Student: The target is a thioesterase domain-containing protein from Dikarya.

Target sequence: MTLKNDLASKRRRTRSDYPFHIEYQTRWLDNDMYSHLNNTIYPVLFDSIVNTYLIKHCRLNPFTRSSSSSSNTNSGSSATQIGIIVSAFCDYFASVSFPDVLDLGLRVSKLGSSSVTYEVGVFRKGEEDVKVVGGYTHVFVPRETMRPVKGGMEGRIREGLEKLVVDGSNESKPKL

Starting minibinder: SLSEEEKEKKAEEMAREMAKYLVELKRNIGSERAQEAMAKAMKIYAAAALIFGDPEDMQEFLRKLVRYVREEAAQ

Predicted complex (target, then binder):
Amino acid sequence: MTLKNDLASKRRRTRSDYPFHIEYQTRWLDNDMYSHLNNTIYPVLFDSIVNTYLIKHCRLNPFTRSSSSSSNTNSGSSATQIGIIVSAFCDYFASVSFPDVLDLGLRVSKLGSSSVTYEVGVFRKGEEDVKVVGGYTHVFVPRETMRPVKGGMEGRIREGLEKLVVDGSNESKPKL
Amino acid sequence: SLSEEEKEKKAEEMAREMAKYLVELKRNIGSERAQEAMAKAMKIYAAAALIFGDPEDMQEFLRKLVRYVREEAAQ
């Protein structure tokens, strides 16, 4: 069964499967969610590492409220494309809890013209086995129209995301 | 732009809705229904990040979310 093989493969993820990482210290707000519903924090974690990457490596500010489409040399790339979430998944292998320090790893499992599927690996600092493998799909659209454009995502977004692509044919991709 | 009262009302509405999807996610782990609930919860979270862009506003939204998850889970 293909689904069983997918889960078995995901269970064997290691930190080296993810080109980009951040460290996340769980907080008292996370603790309340963990203590009542262990699986309710992951949307926040996934969005955190993805937006960190988009800001740092794609020069995309998701919090810009349509101020200034600048006319400088980045004018084409200054268009206010944003990612709209269209699907999500989360596979749980073990739990985490406050006050764990988490290592979050990010990779791109599919990169289309306007779309990207992120995969996030959640690890507890000091332990090698992955606890959660989840993620979601963005479709990039201009803020003004909220529909994909024929040319797809902006070049600077694509260039940044390409560094996270794992094609499965080469398991030794360099880390960022 | 939204007044402080309008922001407060919107934060409550969105946090309550997101909490319902988070509890649905927990109760349906391993199913397509859980994946749908996850996507809906993430859509609300992304919208909240746009509407409550200031860190203080977003922190208040998260406080409401935690409270409403507790309430929803207790039912």

All structures and binding outcomes here are computer predictions, with designs ranked by a model's interface score rather than by measurement. What does V69M/R70M do to the binder?

Tutor: Predicted affinity falls. In the starting design, both positions sit on helix 3, where V69 rests against the target's L37, and R70 makes a salt bridge to its D32 and a hydrogen bond to its H36. Methionine cannot keep that salt bridge, which may matter, but the candidate has no reliable modelled pose. The start remains the template, the design that receives further changes.

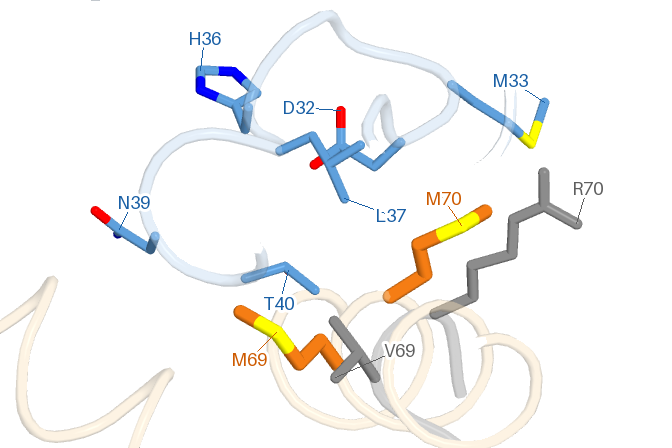
V69M/R70M near target D32, H36 and L37, with old side chains gray, new ones orange and target residues blue. The close-ups each come from a single predicted structure, whose polar contacts are dashed; only those that persist from model to model count as bonds in the text.

Student: What about M38V/A39I?

Tutor: It is far inferior by the score. On helix 2, M38 nestles among target P43, F46, A88 and C90, while A39 meets target S87. Valine may lack the reach, or isoleucine may crowd the target's strand, but the new contacts are uncertain.

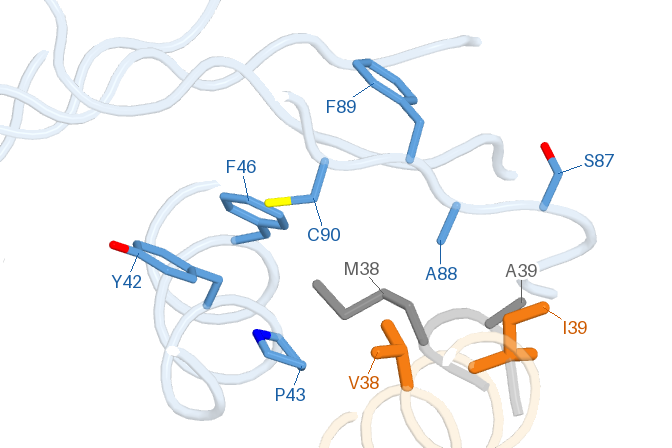
M38V/A39I beside target P43, F46, S87, A88 and C90.

Student: How does L22E/I29R fare?

Tutor: It is less likely to bind, by the model. L22 on helix 1 touches target T40, and I29 in the following loop lies against target Y92. Putting charges at these nonpolar contacts is plausibly costly, though no dependable pose shows how.

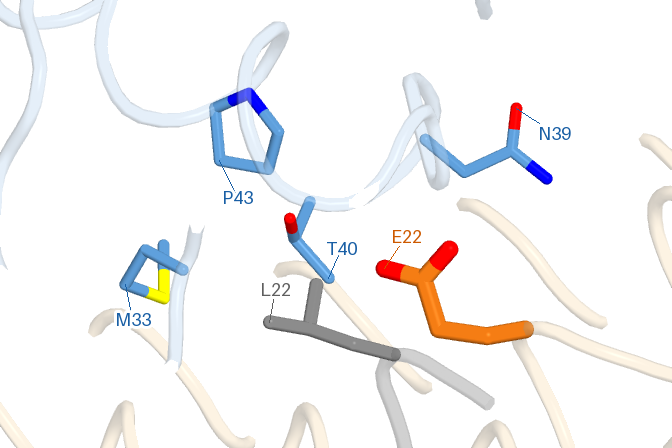
L22E near target M33, N39, T40 and P43.

Student: And M38R/G53L?

Tutor: Predicted affinity falls sharply, and the binder's placement becomes unclear. Arginine would bring a charge into the largely nonpolar surroundings of M38. G53 has no consistent target partner, but replacing a flexible loop glycine could also strain the binder.

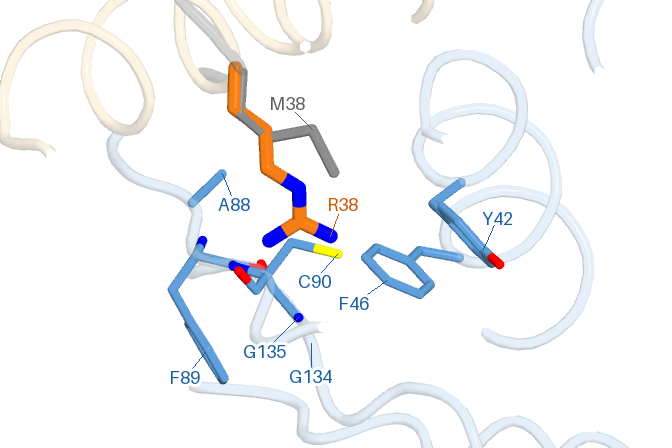
M38R, overlaid on the template's pose, near target F46, A88 and C90.

Student: What does L22F do alone?

Tutor: It is expected to hurt. Phenylalanine keeps the position hydrophobic, so that property is apparently not enough beside target T40. Leucine's size or shape may fit better, although the model cannot place this candidate with confidence.

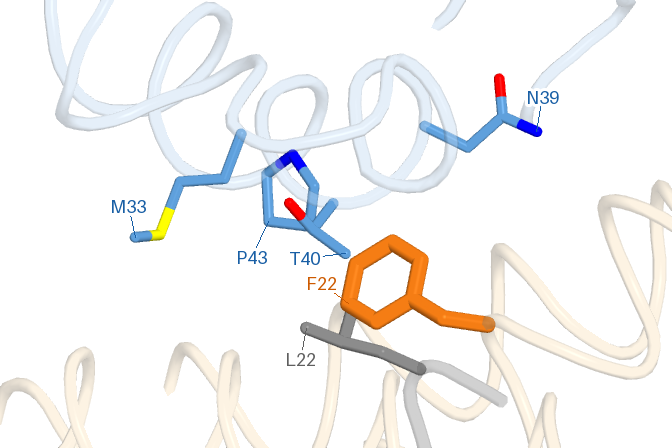
L22F beside target N39, T40 and P43.

Student: How about I29R/M42V?

Tutor: This candidate is inferior by the score, with no trustworthy pose. It replaces the isoleucine against target Y92 and shortens M42, which reaches from helix 2 to target P43, I85 and Y136. Either change could remove useful packing.

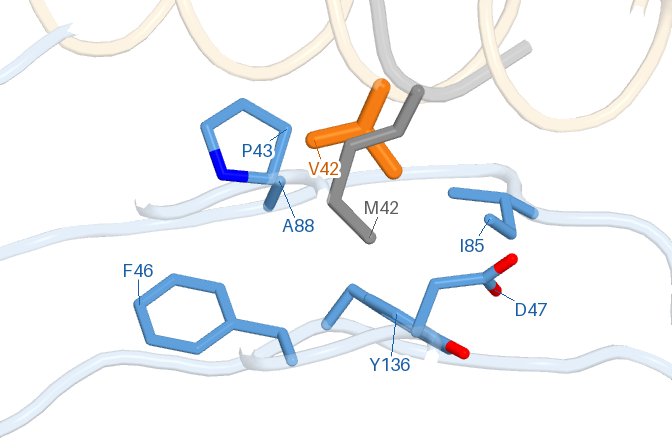
M42V among target P43, I85, A88 and Y136.

Student: What happens with L25Q/V69F?

Tutor: Predicted affinity rises greatly, and this becomes the template. L25 on helix 1 only grazes target N39 and Y92, whereas glutamine's amide hydrogen bonds to both and lies against Y92. F69 trades valine's contact with target L37 for a broader footing on N38, N39 and T40.

The binder also moves: L65 meets target T40, while V66 leaves target M33 and R70 stops packing against target H36. Both the polar pairing and the larger ring may contribute, and their effects cannot be separated here.

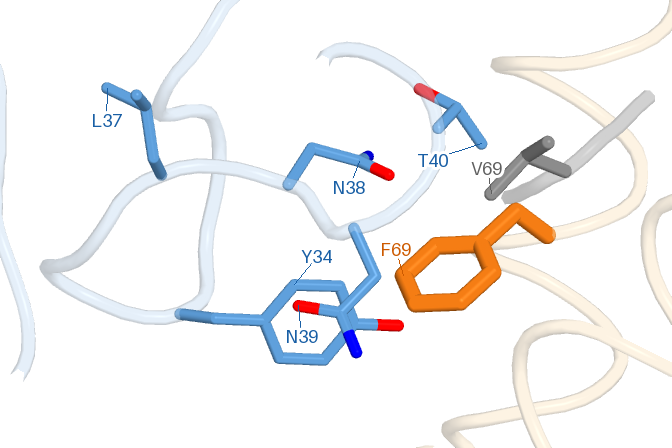
V69F beside target L37, N38, N39 and T40.

Student: On that template, what does K26Y/A39Y do?

Tutor: It is much less likely to bind, by the model. K26 on helix 1 only brushes target N39, but A39 now sits against target A88. A tyrosine may be too large so close to that strand, though without a credible pose this is only an inference.

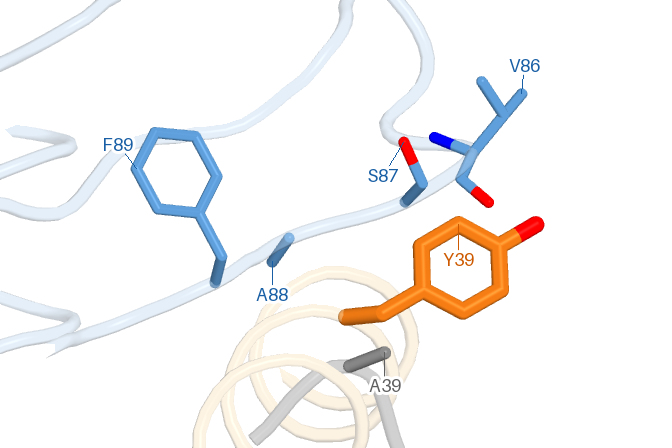
A39Y, overlaid on the template's pose, along target V86, S87, A88 and F89.

Student: And M38Y/Y45D?

Tutor: It is far inferior by the score, and its contacts are unresolved. Y45 on helix 2 lies across target P43, V44 and D47. Aspartate would give up the ring and put a negative charge near D47, while Y38 might bury an unpaired hydroxyl near target F46.

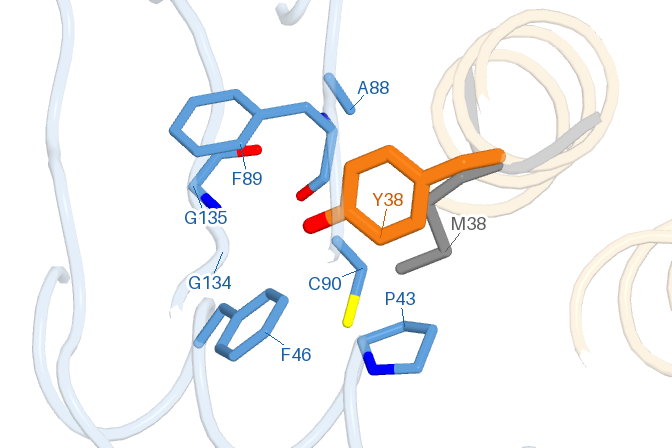
M38Y, overlaid on the template's pose, near target P43, F46, F89 and C90.

Student: What comes of A46M/R70L?

Tutor: Predicted affinity falls steeply. Position 46 on helix 2 touches target I85 as either alanine or methionine. R70 skims target D32, M33 and N38, and leucine keeps no lasting contact there. These modest differences do not explain so large a drop.

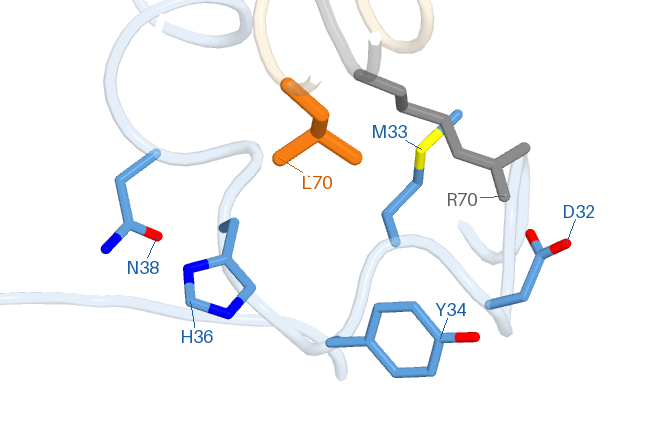
R70L near target D32, M33, H36 and N38.

Student: What does K43G do?

Tutor: It is expected to hurt. Glycine loses the lysine's packing against target V86 and may loosen helix 2. The binder shifts, gaining a hydrogen bond from Y45 to target D47, among other contacts, but losing the one from Q25 to target Y92, along with packing on target V44 and Y136.

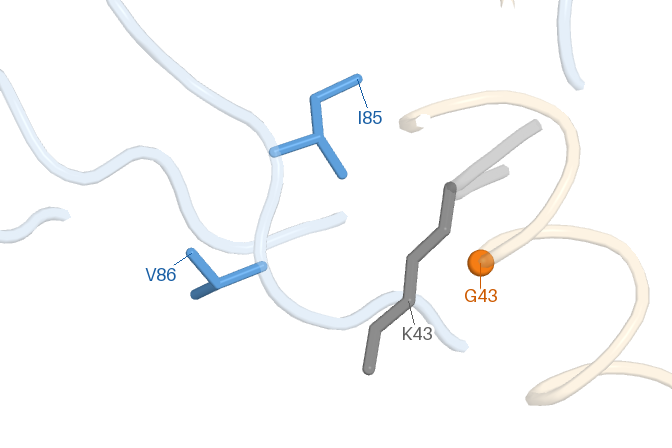
K43G beside target I85 and V86.

Student: And K43W/D54T?

Tutor: It is also inferior by the score. Despite its size, tryptophan fails to keep the contact with target V86, and loop position 54 has no regular target partner before or after. The pose moves again, costing Q25 its hydrogen bond to target Y92 and M42 its contact with target Y136.

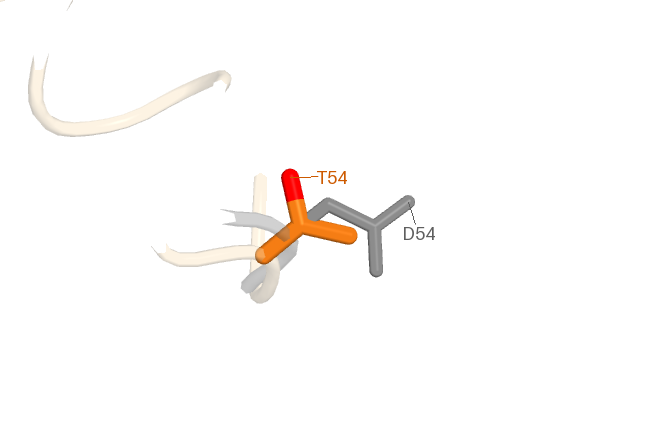
D54T, with the old binder overlaid on the new pose and no target residue near enough to draw.

Student: How does A46Y compare with the template?

Tutor: Predicted affinity falls. Tyrosine keeps alanine's contact with target I85 and adds hydrogen bonds to target D47, N51 and Y136, so the contacts alone do not account for the result. Perhaps fitting a large side chain here costs more than those bonds return.

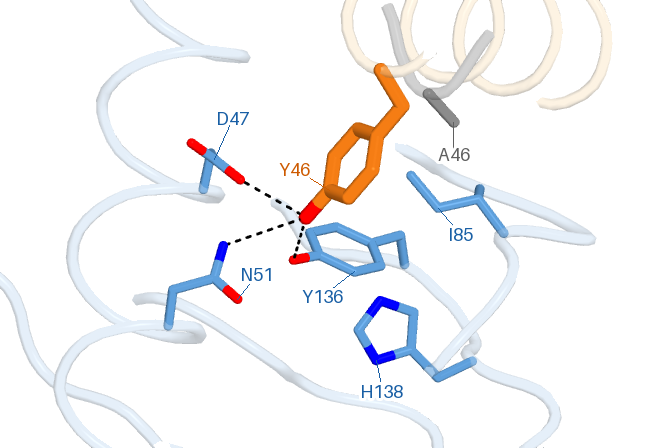
A46Y among target D47, N51, I85 and Y136.

Student: What about M38F?

Tutor: It is superior by the score and becomes the template. Phenylalanine retains methionine's contacts with target P43, F46, F89 and C90, and adds A88. Its flat, nonpolar ring probably fills this space between the target's helix and strand more fully. As the only change, it can take the credit.

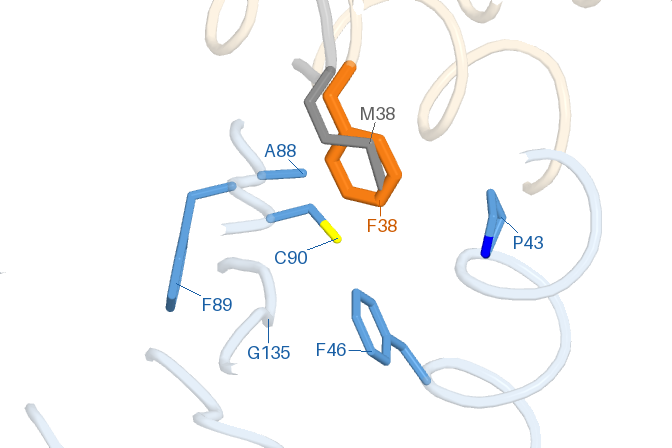
M38F among target P43, F46, A88, F89 and C90.

Student: What does F38I/L62F do from there?

Tutor: It is expected to hurt badly. I38 touches only target C90 and Y92, abandoning most of the ring's partners, and Q25 loses its hydrogen bond to target Y92. On helix 3, F62 keeps leucine's contact with target V44 and adds P43. Lost packing at 38 is a plausible cause, though F62 may share the blame.

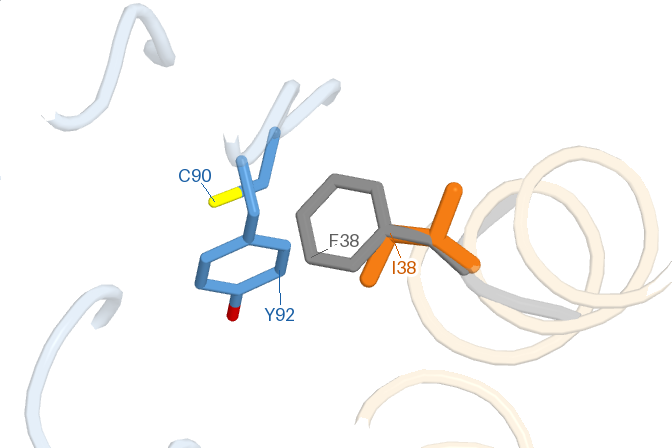
F38I near target C90 and Y92, with the old binder overlaid on the new pose.

Student: How does M18I/Q35L fare?

Tutor: It is far less likely to bind, by the model, which finds no convincing pose. M18 on helix 1 reaches target P43, while Q35 on helix 2 lightly touches target A88 and D91. Isoleucine may fall short, or leucine may suit that partly polar edge poorly.

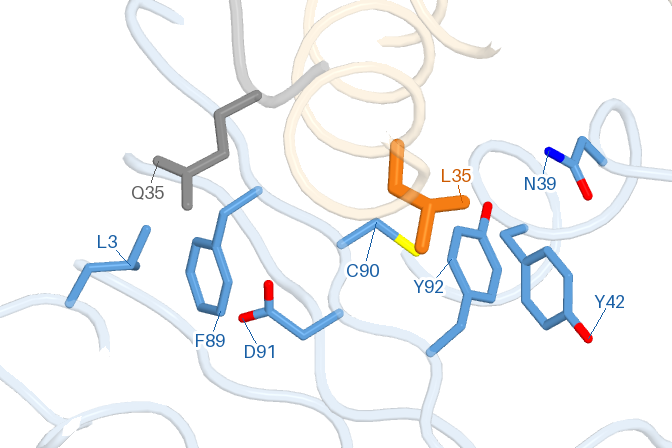
Q35L, overlaid on the template's pose, near target L3, F89, C90 and D91.

Student: And A39S/A49K?

Tutor: Predicted affinity rises, and both changes enter the template. Where alanine simply rests on target A88, serine hydrogen bonds to its backbone and touches S87. On helix 2, A49 has no stable partner, but lysine forms a salt bridge with target D47 and lies against F63. Either change could supply the benefit. Elsewhere, Q25 gains a hydrogen bond to the backbone of target C90, and K26 loses a salt bridge with target D32.

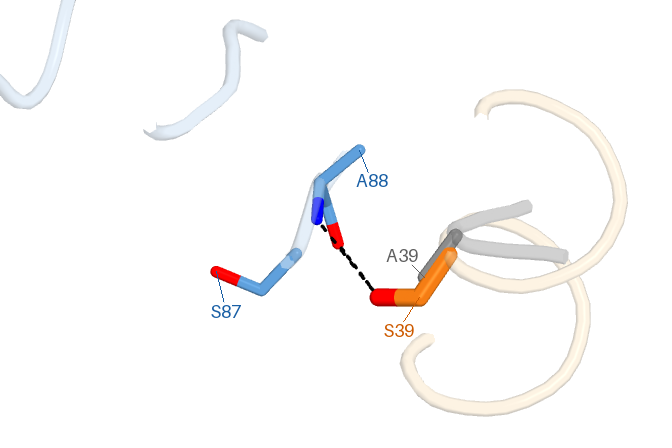
A39S beside target S87 and A88.

Student: What happens with Q35L/F38W?

Tutor: It is far inferior by the score. Position 35 stays marginal, while tryptophan keeps phenylalanine's partners, adds target Y42 and hydrogen bonds to the backbone of target F89. However, the binder shifts, and despite some new contacts, M18, Q25 and S39 lose their links to target P43, C90 and S87, respectively. The larger ring may displace the binder, but Q35L appears in another poorly ranked candidate too.

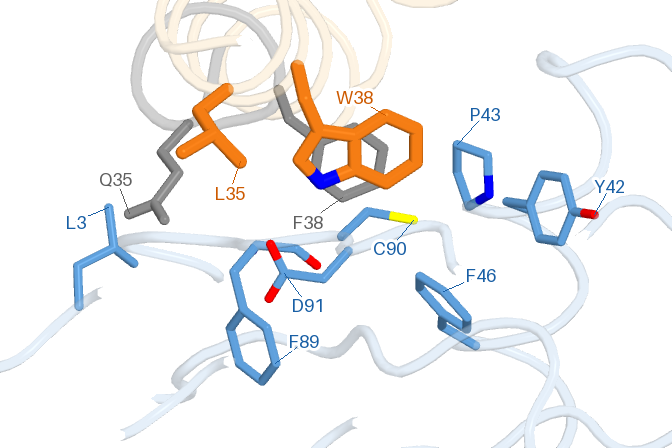
Q35L/F38W near target L3, Y42, F46, F89 and D91.

Student: Which design ranks highest overall?

Tutor: The template carrying L25Q/M38F/A39S/A49K/V69F. It is far superior to the start by the score, and its interface is predicted with confidence.

Its sequence: SLSEEEKEKKAEEMAREMAKYLVEQKRNIGSERAQEAFSKAMKIYAAAKLIFGDPEDMQEFLRKLVRYFREEAAQ

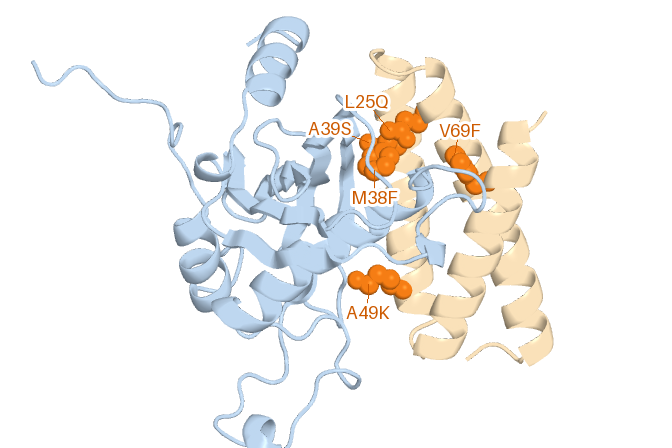
The whole final complex, with the target pale blue, the binder pale orange and side chains that differ from the start as orange spheres.

Student: So what does this target want from a binder?

Tutor: The predictions favor a hydrophobic center on helix 2, with F38 against target P43, F46 and A88 through C90, M42 reaching target I85 and Y136, and Y45 across target V44 and D47. Around it, the binder's M18, L22, I29, L62, L65 and F69 provide nonpolar packing on target N38 through T40, P43, V44 and Y92.

They also favor polar side chains with specific partners: Q25 for target Y92 and the C90 backbone, a small S39 for the target's A88 backbone, K43 for its V86 backbone, and a positive K49 for its D47.

They disfavor phenylalanine at binder position 22, tyrosine at 46 and glycine at 43. Less certainly, since the evidence comes from paired changes, they argue against bulk at 39, leucine at 35, charges at 22, 29 or 45, nonpolar replacements for R70, and branched, charged or oversized side chains at 38. Extra local contacts are no guarantee of higher predicted affinity, so each side chain needs to fit alongside the rest of the interface.